Side-chain replacements in a minibinder against a Gimesia antibiotic biosynthesis monooxygenase

A proline just past the end of a β-strand marked one edge of the site on the target, an antibiotic biosynthesis monooxygenase from Gimesia. All structures and outcomes described here were predicted by a model, and none was measured experimentally.

Target sequence: MQETRKTPCYAVIFTSTQTDTQQGYTEMAARMQELAQQQPGFIRMESVRSPEGKGITISYWQDLPSIRGWKENPEHQEAQRLGKQKWYRDFTIEIAKIESVSHFPQD

Starting binder, 74 residues: RKLTHLELLLYLRAIVVRRMGLNPYNSYWAQYEAERVGDGIIYRATVRFPGEPPRVREYDLEEAEALVEEWKRR

In the starting model, the binder's first strand paired with the target backbone from Ile43 to Arg49, ending beside that proline, Pro51. The binder's first helix lay against target Glu46, Val48 and Pro51, and a target helix bearing Gln33 and Gln37 flanked the paired strands. Each design was made from, and compared with, the best one so far, termed the reference. All replacements were in the binder.

Design 1 carried p.Ala34Arg in the first strand, where alanine paired with the backbone of target Arg49 and rested against Pro51. For this binder, the replacement was predicted to hinder binding severely. No reliable complex emerged, perhaps because arginine could not fit beside the proline. Alanine was retained.

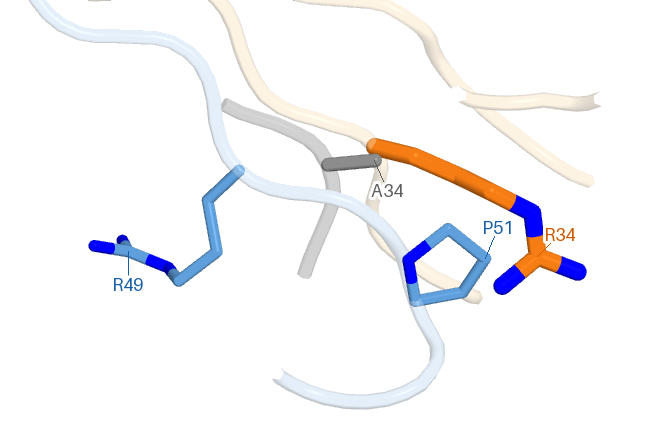
The p.Ala34Arg site with target Arg49 and Pro51, showing the old side chain in gray, the new in orange and target residues in blue. Here and below, any dashes link polar atoms that lie close in one sampled model; a bond that most other predictions lack is treated as absent in the text.

Design 2 introduced p.Trp29Ser in the same strand, where tryptophan touched target Met32, Gln33, Ala36 and Met45. Upon this replacement, the complex was predicted to form more readily. Serine hydrogen-bonded to target Gln33 and touched Gln37, while binder Tyr25 reached target Val101 and binder Tyr28 hydrogen-bonded to target Glu46. A small polar residue probably suited the glutamines better than a bulky ring. This design became the reference.

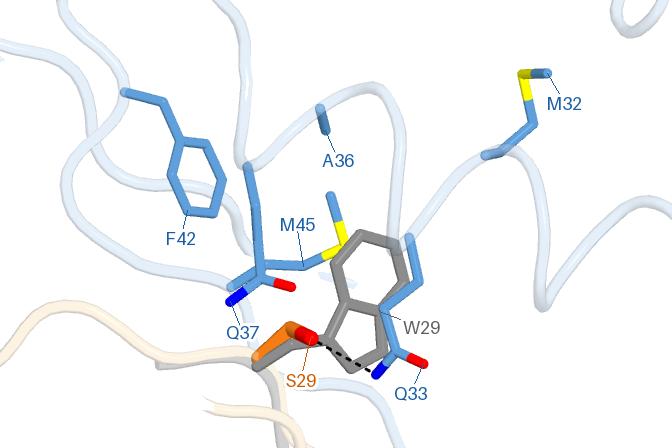
The p.Trp29Ser site with target Met32, Gln33, Gln37 and Met45.

Design 3 placed p.Pro50Arg in a loop that only grazed target Gln37. The computed outcome was no real change in binding. Arginine hydrogen-bonded to the backbone of that glutamine, but such a peripheral bond may have barely repaid the cost of displacing water. Proline stayed.

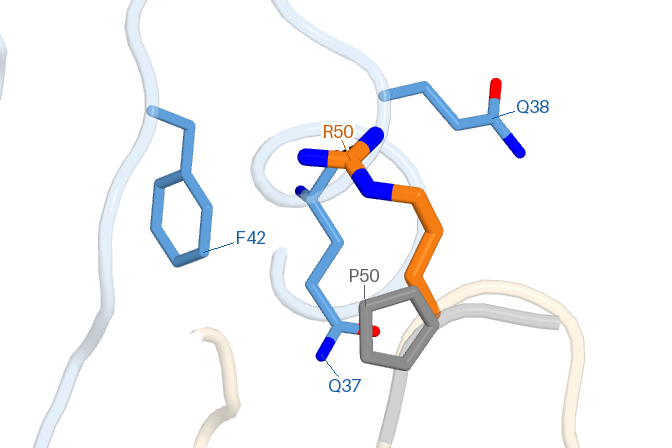
The p.Pro50Arg site with target Gln37, Gln38 and Phe42.

Design 4 combined p.Tyr28Trp and p.Tyr32Phe in the pairing strand. Tyr28 lay against target Arg44 and Glu46, hydrogen-bonding to the latter, and Tyr32 touched target Val48. The variant's modelled engagement with the target intensified. Both positions kept their backbone pairing and packing; Trp28 lacked the bond to target Glu46, but Phe32 and binder Arg13 now packed against that glutamate, and binder Tyr25 reached target His103. Fuller packing may have been responsible, though neither replacement was tested alone. Both were carried forward.

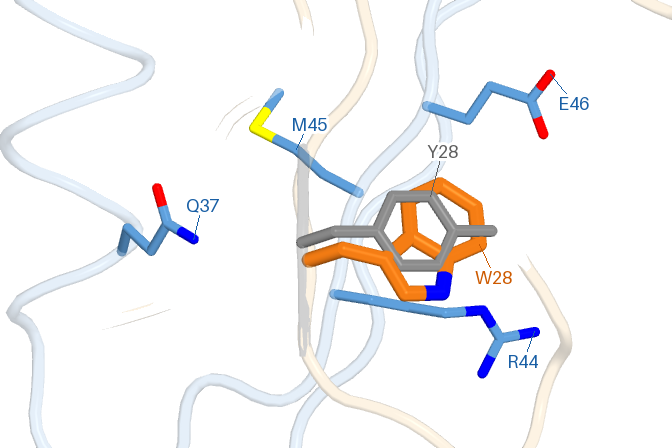
The p.Tyr28Trp site with target Arg44, Met45 and Glu46.

Design 5 combined p.Ala30Gly and p.Ile41Gly. Ala30 paired with the backbone of target Met45 and Ser47, while Ile41, in the second strand, brushed target Pro51. Together, the replacements were predicted to hinder binding greatly. The binder could not be placed with confidence, possibly because two flexible glycines destabilized its sheet. Neither was kept.

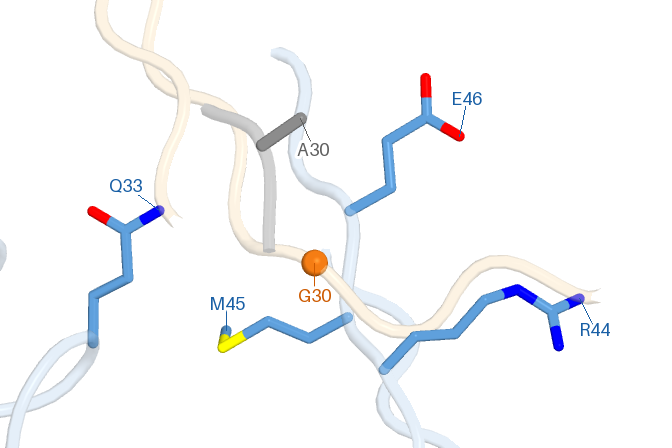
The p.Ala30Gly site, with the variant overlaid on the earlier design's pose, beside target Gln33, Arg44, Met45 and Glu46.

Design 6 carried p.Gln31Phe in the first strand, where glutamine made only glancing contact with target Ala29, Gln33 and Ser47. Upon this replacement, the complex was expected to form more readily. The ring settled against target Gln33, Met45 and Ser47, and binder Thr46 gained a backbone hydrogen bond to target Gln33. Phenylalanine apparently filled a space between the target's helix and strand, and it entered the reference.

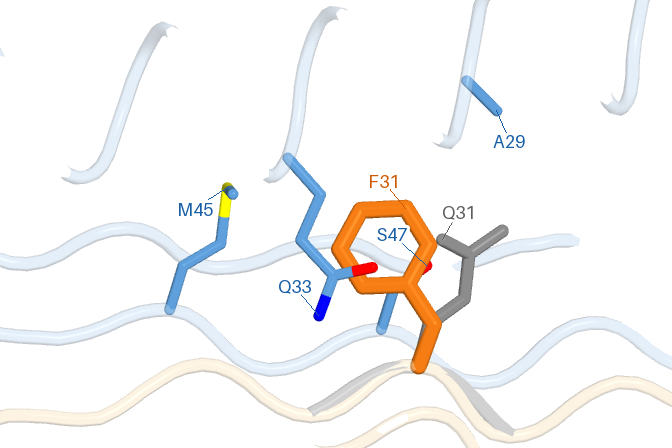
The p.Gln31Phe site with target Ala29, Gln33, Met45 and Ser47.

Design 7 joined p.Asn23Thr, in a loop touching target His103, with p.Thr46Val, at a second-strand position whose backbone bonded to target Gln33. The predicted outcome was a gain in binding. Thr23 only skimmed target Arg44 and His103, whereas Val46 kept the bond and also packed against target Gln33. That packing, or valine's preference for strands, could have contributed, but the two effects were not separated. Both replacements were adopted.

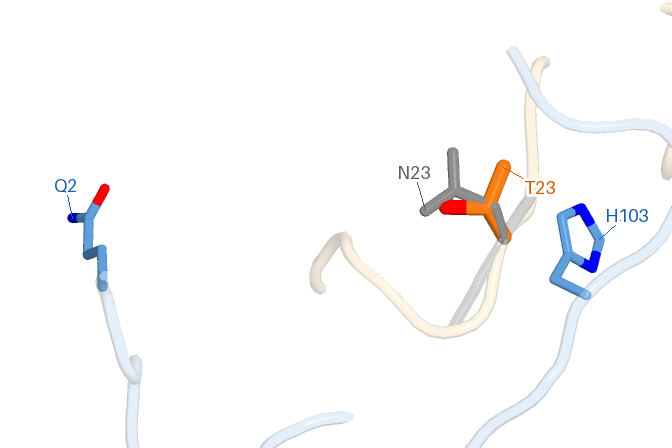
The p.Asn23Thr site with target Gln2 and His103.

Design 8 made p.Trp28His, exchanging the ring that lay across target Arg44 and Glu46. The variant's predicted engagement faded. Histidine kept the backbone pairing and the contact with target Arg44 but not Glu46, suggesting that its ring was too small to cover both. Tryptophan remained.

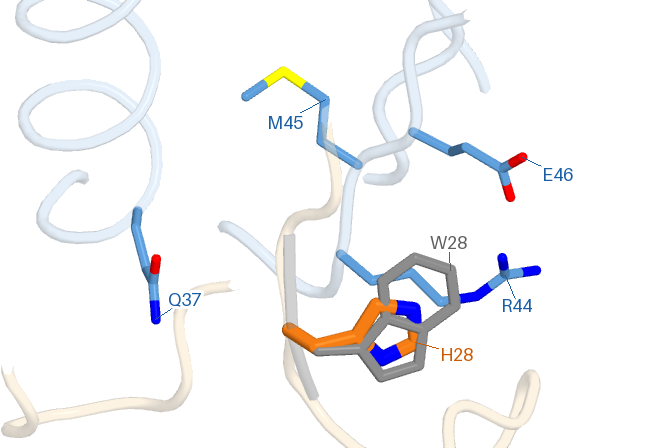
The p.Trp28His site with target Arg44, Met45 and Glu46.

Design 9 carried p.Arg36Lys, late in the first strand, where arginine leaned on target Pro51. For this binder, the replacement was computed to be binding-neutral. Lysine made the same contact, presumably because either aliphatic stem could cover the proline. The reference was unchanged.

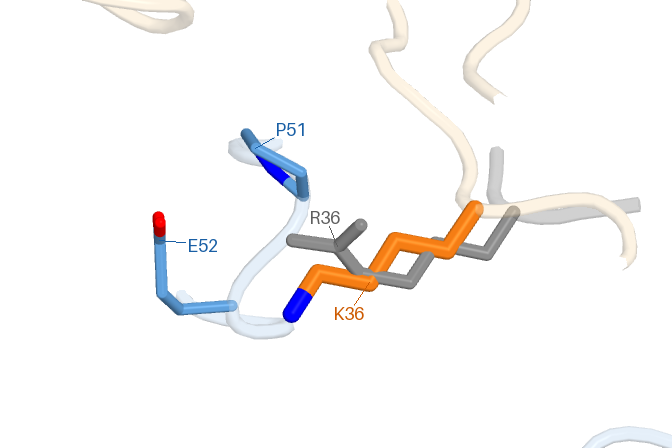
The p.Arg36Lys site with target Pro51 and Glu52.

Design 10 combined p.His5Val and p.Phe32Met. His5, in the first helix, touched target Pro51, and Phe32 covered target Glu46 and Val48. Upon these replacements, the complex was predicted to form far less readily. Val5 still met the proline, and Met32 kept its pairing and its contact with target Val48 but lost Glu46. Removing the ring may have mattered, although the contacts hardly explained so large an effect or showed which replacement caused it. Both were dropped.

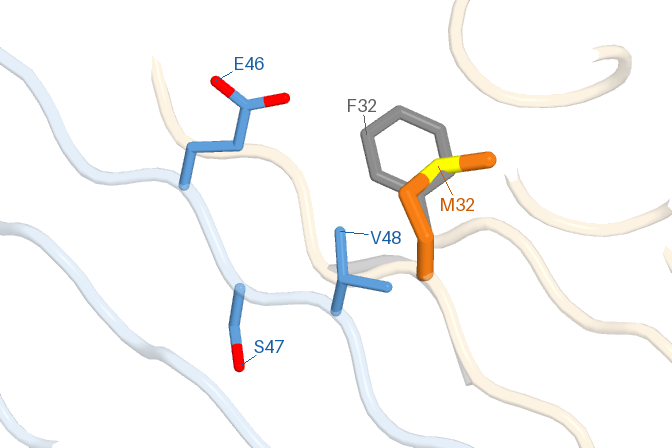
The p.Phe32Met site with target Glu46, Ser47 and Val48.

Design 11 introduced p.Leu9Gln in the first helix, where leucine sat against target Val48. The modelled outcome was a loss of binding. Glutamine instead hydrogen-bonded to the backbone of target Arg49, which seemingly did not make up for the lost hydrophobic contact. Leucine was retained.

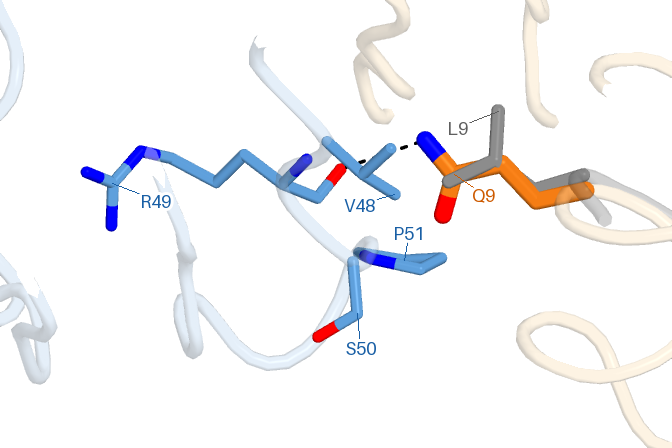
The p.Leu9Gln site with target Val48, Arg49, Ser50 and Pro51.

Design 12 made p.Leu9Glu at the same contact with target Val48. The variant's engagement was predicted to weaken. Glutamate only brushed target Val48 through Pro51, although binder Ser29 gained a backbone hydrogen bond to target Gln33. Both polar replacements thus suggested that the valine needed a nonpolar partner, and leucine again stayed.

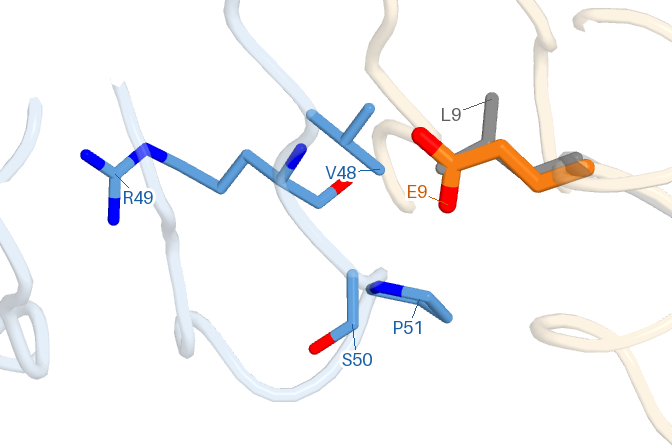
The p.Leu9Glu site with target Val48, Arg49, Ser50 and Pro51.

Design 13 combined p.Ala30Thr and p.Glu35Ser in the first strand. Ala30 paired with target Met45 and Ser47, and Glu35 grazed target Thr26. The replacements were predicted to hinder binding. Thr30 stayed paired, while Ser35 had no lasting contact. Binder Leu10, Ser29 and Glu33 gained interactions with target Val48, Met45 and Arg49, respectively. However, binder Pro24 and Trp28 lost their backbone bonds to target Arg44 and Met45, and binder Arg13 no longer packed against target Glu46. Branched threonine may have shifted the strand, though it was not tested alone. Neither replacement was kept.

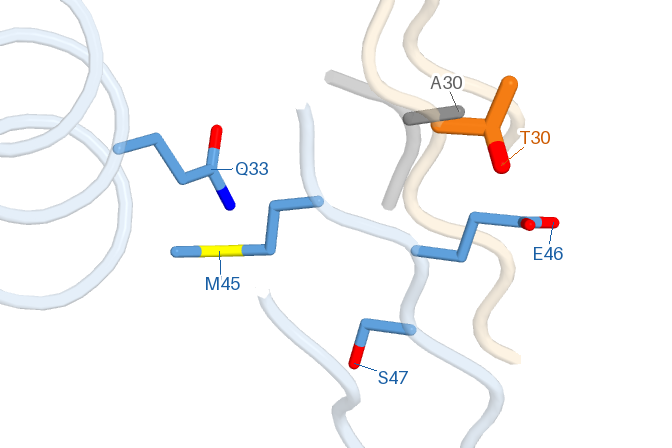
The p.Ala30Thr site with target Met45, Glu46 and Ser47.

Design 14 carried p.Trp28Leu at the position spanning target Arg44 and Glu46. Upon this replacement, the complex was expected to form much less readily. No dependable binding geometry was found. Taken with the histidine result, this suggested a need for a broad aromatic face, and tryptophan was retained.

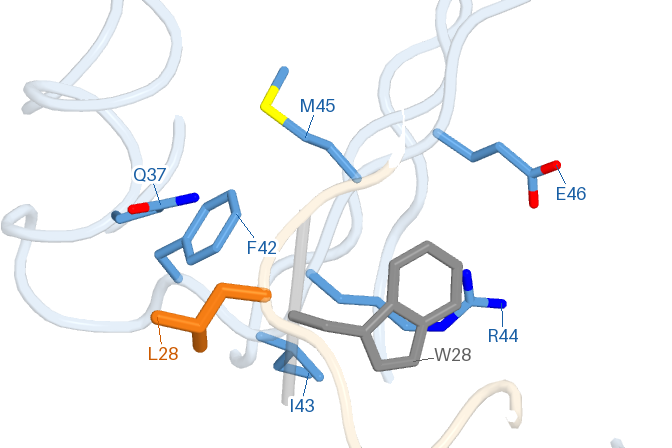
The p.Trp28Leu site with target Ile43, Arg44, Met45 and Glu46.

Design 15 combined p.Ser29His and p.Arg48Ser. Ser29 hydrogen-bonded to target Gln33 and Gln37; Arg48, in the second strand, lay on target Gln33 and Glu34 and made a backbone bond to Gln37. The predicted outcome was a large loss of binding. His29 touched both glutamines and target Met45 without hydrogen bonds, and Ser48 scarcely reached target Gln37. Binder Phe31 also lost target Met45, and binder Val46 lost its bond to target Gln33. Either replacement could have loosened the hold on the target helix, and both were discarded.

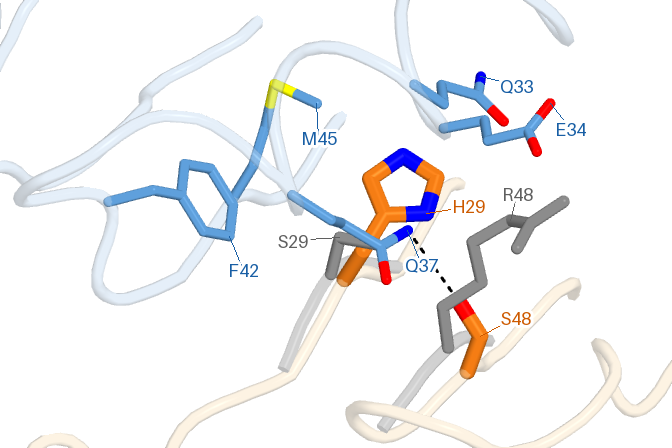
The p.Ser29His and p.Arg48Ser sites with target Gln33, Glu34, Gln37 and Met45.

Design 16 combined p.Ala30His and p.Ala34Asp. Ala30 paired with target Met45 and Ser47, and Ala34 with target Arg49 beside Pro51. The variant's computed engagement faded sharply. The model gave no trustworthy placement; crowding by histidine or aspartate's charge and poor strand propensity may have disrupted the pairing. Both alanines stayed.

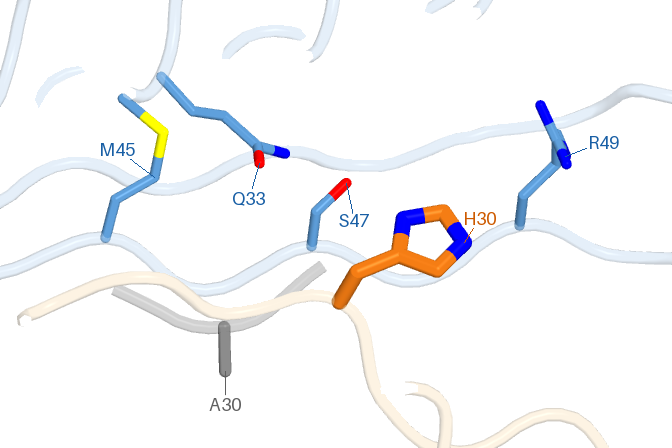
The p.Ala30His site with target Gln33, Met45, Ser47 and Arg49.

Design 7 was the best overall and was predicted to bind far better than the starting binder, with a confidently modelled interface. It carried p.Asn23Thr, p.Tyr28Trp, p.Trp29Ser, p.Gln31Phe, p.Tyr32Phe and p.Thr46Val.

Final binder: RKLTHLELLLYLRAIVVRRMGLTPYNSWSAFFEAERVGDGIIYRAVVRFPGEPPRVREYDLEEAEALVEEWKRR

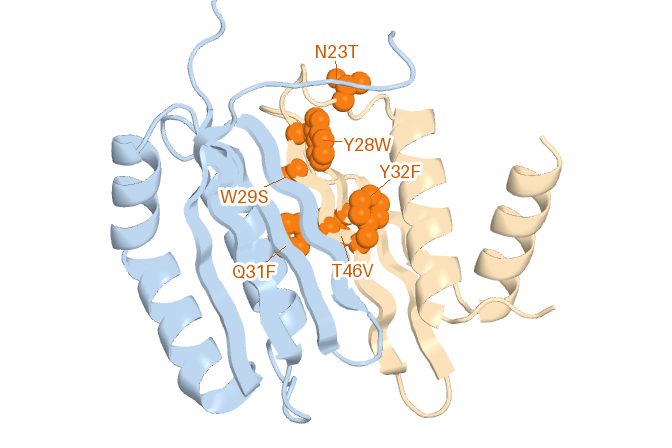
The whole final complex, with the target in pale blue, the binder in pale orange and side chains that differ from the start as orange spheres.

The predictions favored a binder strand paired with target Met45, Ser47 and Arg49 through positions 28, 30, 32 and 34. Along it, they favored a large aromatic at 28 over target Arg44 and Glu46, a small hydrogen-bonding residue at 29 beside target Gln33 and Gln37, phenylalanine at 31 against target Met45, and alanines at 30 and 34. In the binder helix, position 9 was best left nonpolar against target Val48. Support for binder Phe32, Val46 and Arg48, like that for Ala30, came only from paired replacements. Binder position 36 accepted lysine and position 50 arginine, without predicted benefit. The changes to avoid were smaller side chains at 28, polar ones at 9, bulk or charge in place of the two alanines, and probably glycines in the sheet.